Designing a nanobody against a Roseovarius DUF6497 family protein

Target, a DUF6497 family protein from Roseovarius: MSFLALPSVAEPVTLPSGGQVDLHEILTESGDDAKVTRLRYVTIGYAPDAAGQDSTLRDATFLCQNRALPILSQPTDGQTIIISLADRAAPFGVMDASVAQIFEVFTVRNDTCIWEAF

Starting nanobody: EVQLVESGGGLVQPGGSLRLSCAASGYTFGIDKMGWYRQAPGKGREFVAAIFWSGSTVYADSVKGRFTISRDNSKNTVYLQMNSLRAEDTAVYYCAARQFFSVVKSYWGQGTQVTVSS

This is the structural model for those sequences.
């Protein structure tokens, strides 16, 4: 099991920005040539879309590099990791304008999260 | 589907300025991120700048301090103010956009030529 969709982990993560997040959900998409893993985080006490983008990108990169890669244990080159930050839990795939949310996409290469701007 | 229409390219002398525009249409969800890539002859596509719905920005090191990205959310239009232009900025500039829920699909414009030549 690389990872299955799991309930949120109890221990919060402190980000380089100083903010805190809880891992709410991990989703692995199958059936394609490329593996996509989504780590969905919920922020504690701040809205991620109101934070400066440099800070949010740094935090998402930190989560990809220091939490997602270790959790996956054997990530494959070319694998996609999506880090999301939201101010509260929301069902995946449901558009809710009241949820402050951002997403960042990374491609794994040589055990490194490479940011995909688009 | 999302369609992107770029404008504002042209020929300019070194040290000059240009302002690129890109208008988005055909979207179903909010446009989370808009930005610019460029491609010089014989080179790969290079990230230039991105701006989120919130107004937060990210720049490539090569353009930081000279280029400014901005957006008008009421028109879903992104702008790139390019100042202190150099010969190495010569490229086709491509607009890019990502909808709020479309994390692995990006939309691209046709490109607009910027030529910096004395």
């Amino acid at each position: 099991m690389s990872f299955l969709a799991l309930p949120s982990v109890a221990e919060p993560v402190t980000l380089p920005s100083g903010g805190q997040v809880d891992l709410h959900e991990i989703l692995t998409e199958s059936g394609d040539d490329a593996k996509v893993t989504r780590l969905r985080y919920v922020t504690i006490g701040y809205a991620p879309d109101a934070a400066g983008q440099d800070s949010t990108l740094r935090d998402a990169t930190f989560l990809c590099q220091n939490r997602a890669l270790p959790i996956l244990s054997q990530p494959t080159d070319g694998q996609t990791i999506i880090i999301s930050l939201a101010d509260r839990a929301a069902p995946f795939g449901v558009m809710d304008a009241s949820v402050a949310q951002i997403f960042e996409v990374f491609t794994v290469r040589n055990d490194t999260c490479i940011w995909e701007a688009f | 589907e999302v369609q992107l229409v770029e404008s504002g390219g042209g020929l300019v002398q070194p040290g000059g300025s240009l302002r690129l525009s890109c208008a988005a249409s055909g979207y179903t969800f909010g446009i989370d991120k808009m930005g610019w890539y460029r491609q010089a002859p014989g080179k790969g596509r290079e990230f230039v700048a991105a701006i989120f719905w919130s107004g937060s920005t990210v720049y490539a090191d090569s353009v930081k301090g000279r280029f400014t990205i901005s957006r008008d959310n009421s028109k879903n239009t992104v702008y790139l103010q390019m100042n202190s232009l150099r010969a190495e900025d010569t490229a086709v500039y491509y607009c890019a956009a990502r909808q709020f829920f479309s994390v692995v699909k990006s939309y691209w414009g046709q490109g607009t030529q910027v030529t910096v030549s004395s």

The site combines hydrophobic strand residues with neighboring loops. At the start, binder Y37, A50, A96, R98 and S106 surround the target's terminal F118, while CDR3 covers target I82, M95 and F103. Numbering is sequential along each chain, not an antibody scheme, and residues belong to the binder unless marked as the target's. All structures and binding effects here are computed predictions, not laboratory measurements.

Round 1. What do K33R in CDR1 and V104K in CDR3 do to the starting design?

Result: Predicted binding is improved, and both substitutions are kept. Arginine retains lysine's contacts with target E104, A117 and F118, and its branched head adds a hydrogen bond to the target F103 backbone. K104 finds no stable partner, so R33 is the likelier, though unproven, contributor.

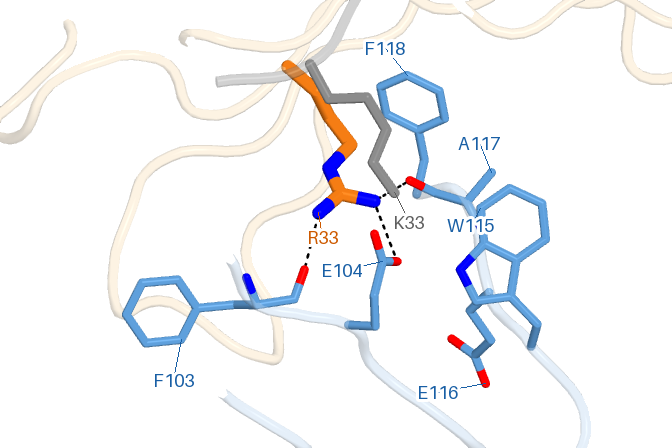
K33R beside target F103, E104, A117 and F118, with the old side chain gray, the new orange and the target blue. These views use one predicted model apiece and draw its polar contacts as dashes; some don't hold up in repeat predictions, and the text doesn't count them.

Round 2. How does S106I in CDR3 compare with the best design so far?

Result: Computed binding goes down. Serine lies against target F118, where a bulkier isoleucine may not fit, but the variant cannot be placed reliably. S106 stays.

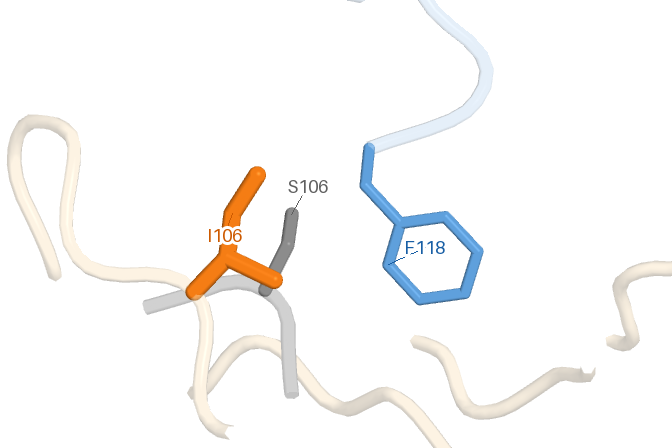
S106I beside target F118.

Round 3. What follows from R33E with F52I in CDR2?

Result: Predicted binding is greatly reduced, no dependable pose emerges, and the pair is dropped. Glutamate may repel target E104, arginine's salt-bridge partner, while isoleucine removes the ring resting on target Q53.

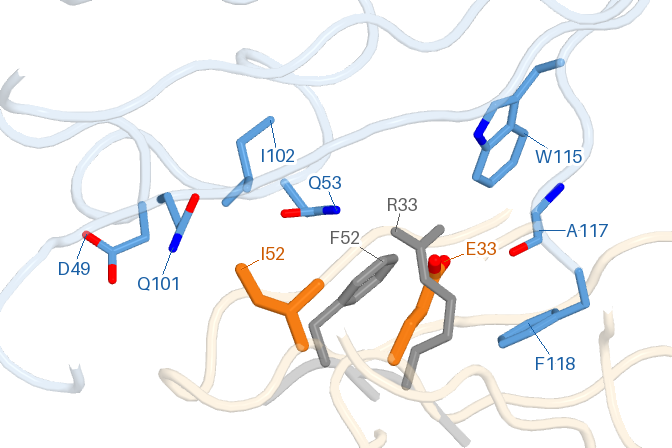
R33E and F52I with target Q53, A117 and F118.

Round 4. What about V58T in CDR2 with F101L in CDR3?

Result: The pair is predicted to be harmful and is discarded. F101 spans target F92, G93, M95 and F103, whereas the smaller leucine reaches only the glycine. T58 merely grazes target Q53, where valine packs. These losses apparently outweigh a new salt bridge from K64 to target D54.

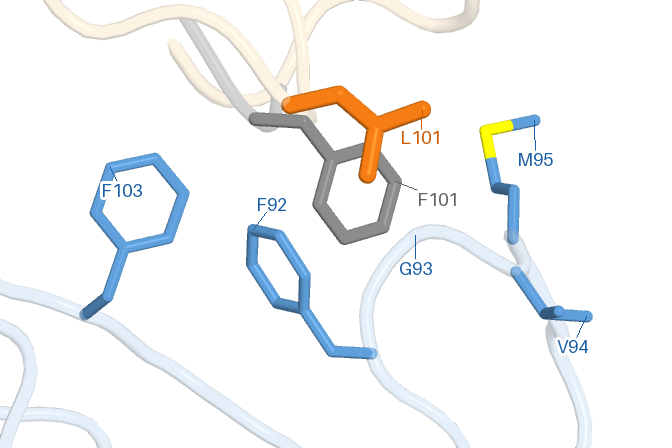
F101L near target F92, G93, M95 and F103.

Round 5. How do F100L and S102G in CDR3 fare?

Result: Computed binding goes up, and both carry forward. Leucine keeps target F103 and exchanges target M95 for target V105. Both new residues hydrogen-bond through their backbones to target R38, perhaps because flexible glycine lets the loop settle differently.

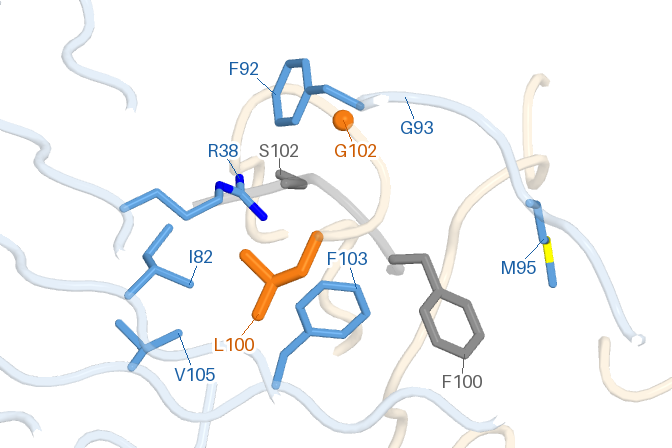
F100L and S102G near target R38, F103 and V105.

Round 6. What happens with the reversion K104V?

Result: Predicted binding is reduced, so lysine stays. In this design it lies along target I82 and V105, while the shorter valine only brushes its neighbors. The salt bridge from R33 to target E104 also disappears, suggesting a wider shift.

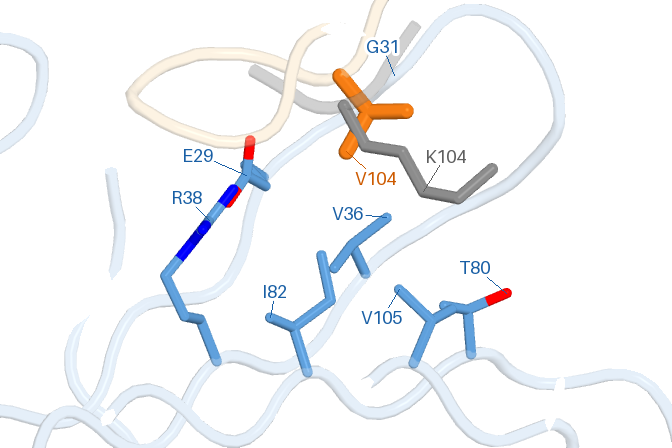
K104V near target E29, V36, I82 and V105.

Round 7. What is the effect of G35A in CDR1 with V103P in CDR3?

Result: Computed binding goes down sharply, and neither is kept. G35 only skims target F118, as V103 does target E29, R38 and F92. Both substitutions restrict the backbone, but without a trustworthy pose the cause is unclear.

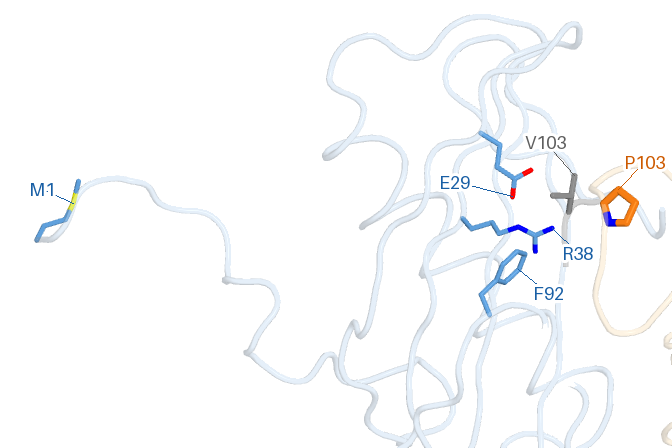
V103P near target E29, R38 and F92.

Round 8. What if G35A and V103P come with F29V and F52Y?

Result: Predicted binding is improved, and all four are adopted. Tyrosine keeps target Q53, reaches target I102 and hydrogen-bonds to target E104, which loses its salt bridge with R33. Proline rests on target F92, while V29 loosens contact with target M95. Comparison with round 7 shows that F29V, F52Y or both change how the other pair fares.

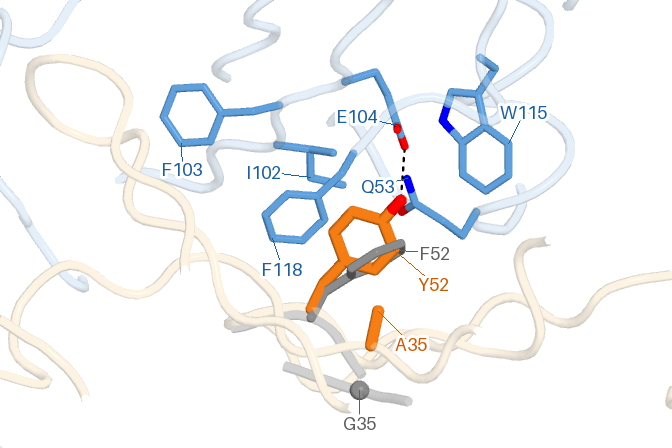
F52Y and G35A with target Q53, I102, E104 and F118.

Round 9. What does K104V do in this background?

Result: It is predicted to be helpful and is retained. Valine preserves the backbone hydrogen bond to target E29 and meets target V36 instead of target T80 and I82. That bond is absent in round 6, so the loop may now sit where a short hydrophobic side chain fits.

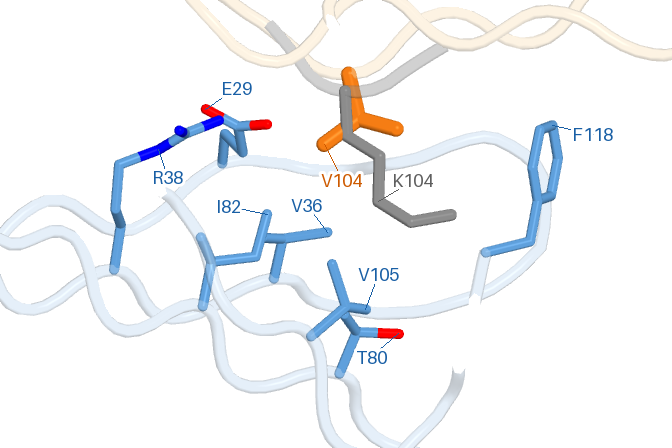
K104V among target E29, V36, T80 and I82.

Round 10. How do S56Y, R98S, L100I and P103T fare together?

Result: Predicted binding is strongly reduced, and the set is rejected. No reliable pose shows why, but it replaces residues touching target F118 (R98), target F103 and V105 (L100), and target F92 (P103). S56 has little contact to lose.

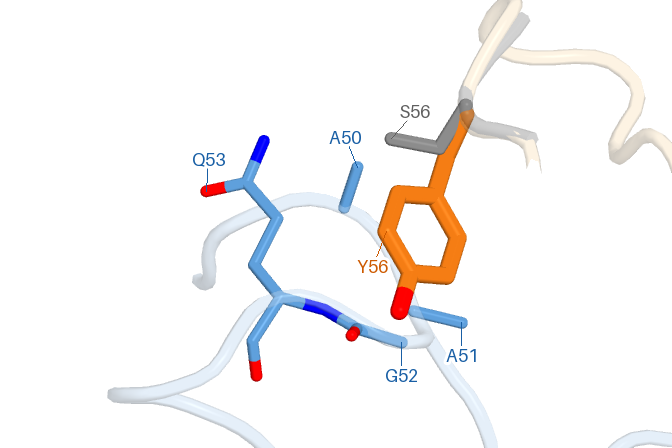
S56Y near target A50, A51 and Q53, with the variant laid onto the earlier design's pose.

Round 11. What comes of S56L with G102L?

Result: Predicted binding is essentially unchanged, and neither is adopted. L56 remains peripheral. L102 keeps the backbone bond to target R38 and touches target G93, possibly offsetting that residue's lost hydrogen bond with F101. Glycine therefore seems dispensable here.

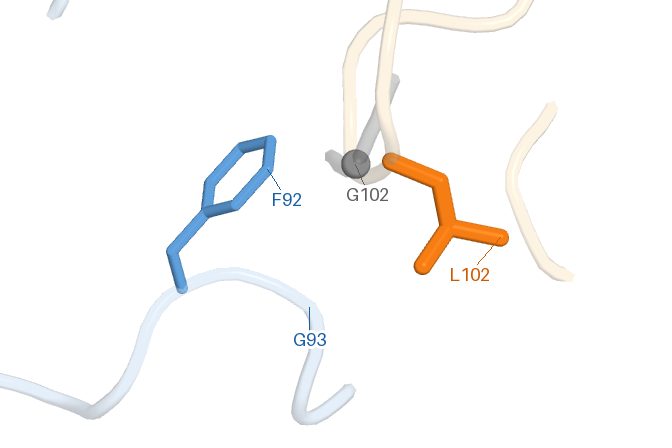
G102L beside target F92 and G93.

Round 12. And S56G alone?

Result: It is predicted to be harmless but brings no gain, so serine stays. Both residues only graze the target loop around Q53, which probably explains the tolerance.

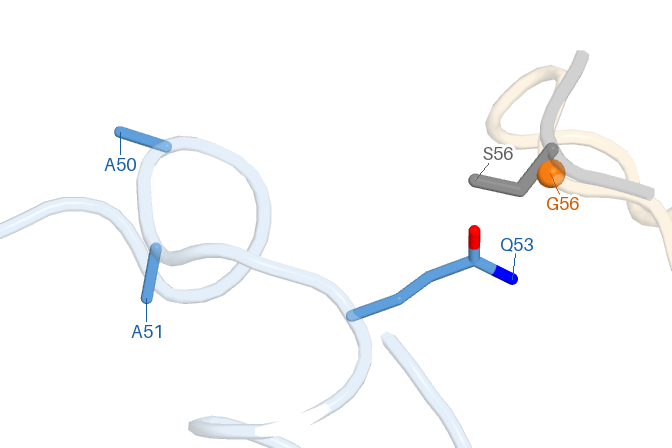
S56G near target A50, A51 and Q53.

Round 13. What do Y52H, W53V, A97Y and L100I do?

Result: Computed binding goes down steeply, and all are discarded. H52 loses tyrosine's contact with target A51 and its bond to the target A117 backbone, and V53 loses target M95. Isoleucine preserves leucine's contacts and adds target I82, while position 97 stays marginal, so suspicion falls mainly on the smaller CDR2 residues.

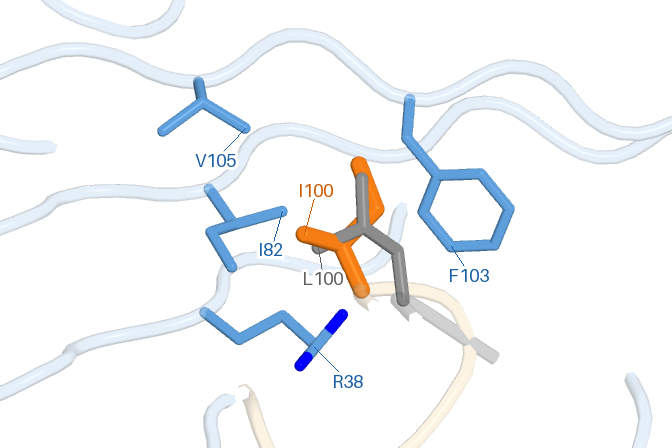
L100I with target R38, I82, F103 and V105.

Round 14. How does CDR1 respond to G30Y and R33L?

Result: The pair is predicted to be very harmful and is dropped. Tyrosine gains packing on target M95, and leucine touches target A117 and F118. However, arginine's bond to the target F103 backbone vanishes, as does that from Y52 to target A117. Extra hydrophobic contact seems a poor substitute.

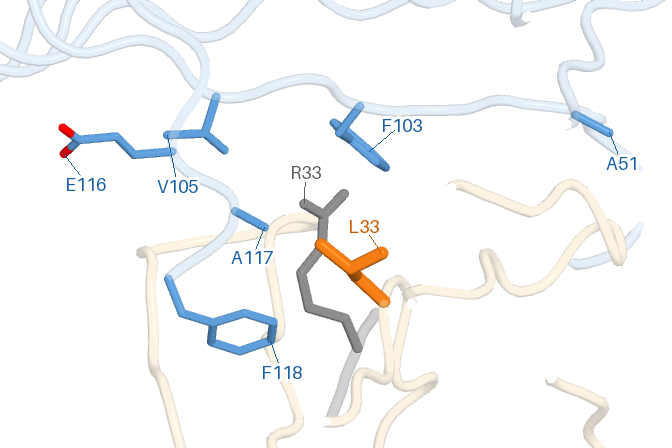
R33L near target F103, A117 and F118.

Round 15. What about R33Y with P103D?

Result: Predicted binding is greatly reduced, and neither is kept. The pose is uncertain, but tyrosine may not reproduce arginine's bond to target F103, and aspartate puts a charge where proline meets the ring of target F92.

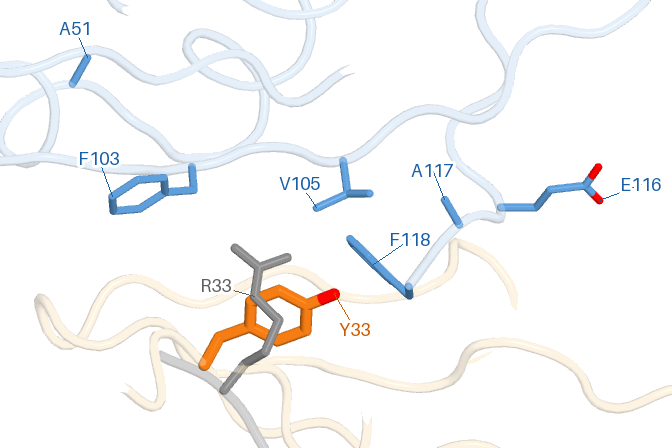
R33Y near target F103, A117 and F118.

Round 16. What happens with R33W, S56Q, R98M and L100Q?

Result: Computed binding goes far down, leaving no credible pose, and the set is rejected. Likely causes are the loss of two arginines that bond to the target backbone and a polar glutamine facing target F103 and V105. Position 56 probably matters less.

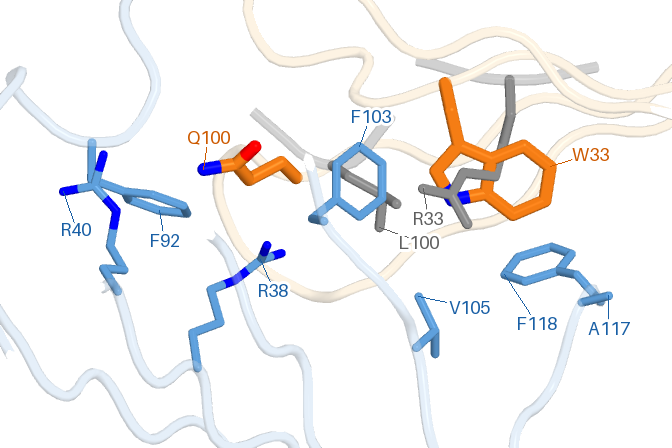
L100Q and R33W with target R38, F103, V105 and F118.

Round 17. How do Y52R and G102L fare?

Result: Predicted binding is much reduced, and neither carries forward. R52 keeps the bond to target A117 and gains a salt bridge with target E104, but leaves target A51. L102 meets target E29 and F92 while losing its bond to target R38, and F101 and P103 lose contacts too. Since G102L is tolerated in round 11, Y52R or the combination probably displaces CDR3.

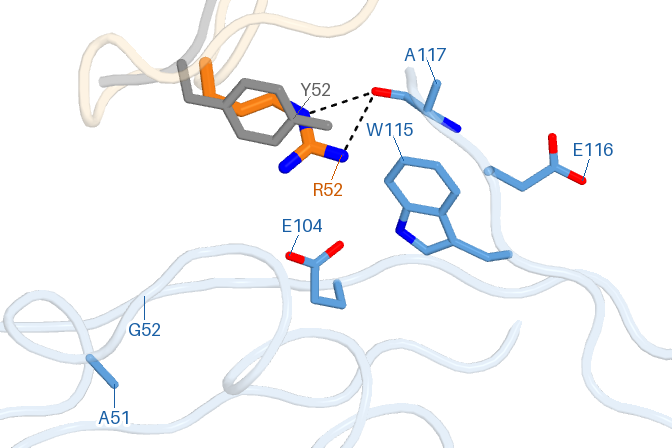
Y52R near target A51, E104 and A117.

The best design overall comes from round 9, with predicted binding greatly improved over the start. It carries F29V, K33R, G35A, F52Y, F100L, S102G and V103P, with position 104 back at valine.

Final sequence: EVQLVESGGGLVQPGGSLRLSCAASGYTVGIDRMAWYRQAPGKGREFVAAIYWSGSTVYADSVKGRFTISRDNSKNTVYLQMNSLRAEDTAVYYCAARQLFGPVKSYWGQGTQVTVSS

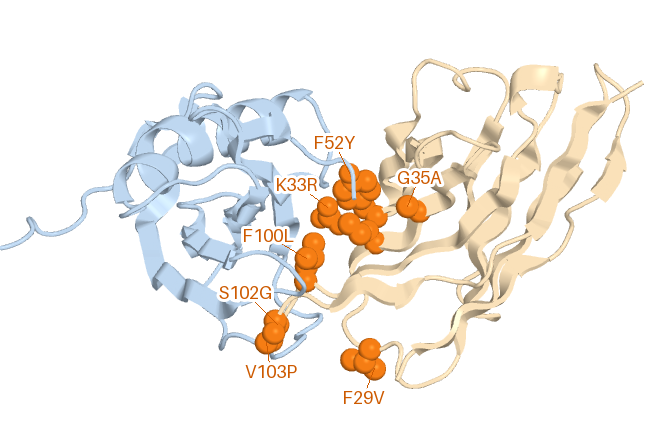
The final complex, with the target pale blue, the binder pale orange and side chains that differ from the start as orange spheres.

The predictions favor a binder that encloses target F118, here with R33, A35, Y37, A96 and R98, and hydrogen-bonds to exposed target backbone through arginines at 33 and 98 and tyrosine at 52. They also favor hydrophobic cover: W53 and aromatic F101 on target M95, L100 on target F103 and V105, P103 on target F92, and V104 on target V36. The CDR3 backbone adds bonds to target E29, R38 and G93, and the preferred side chains at 103 and 104 depend on the rest of the design.

Position 56 appears tolerant, and 102 sometimes accepts leucine. The predictions disfavor isoleucine at 106 and combinations that replace R33 or R98, shrink the aromatics at 52, 53 or 101, or make 100 or 103 polar, although those combinations do not isolate any single substitution.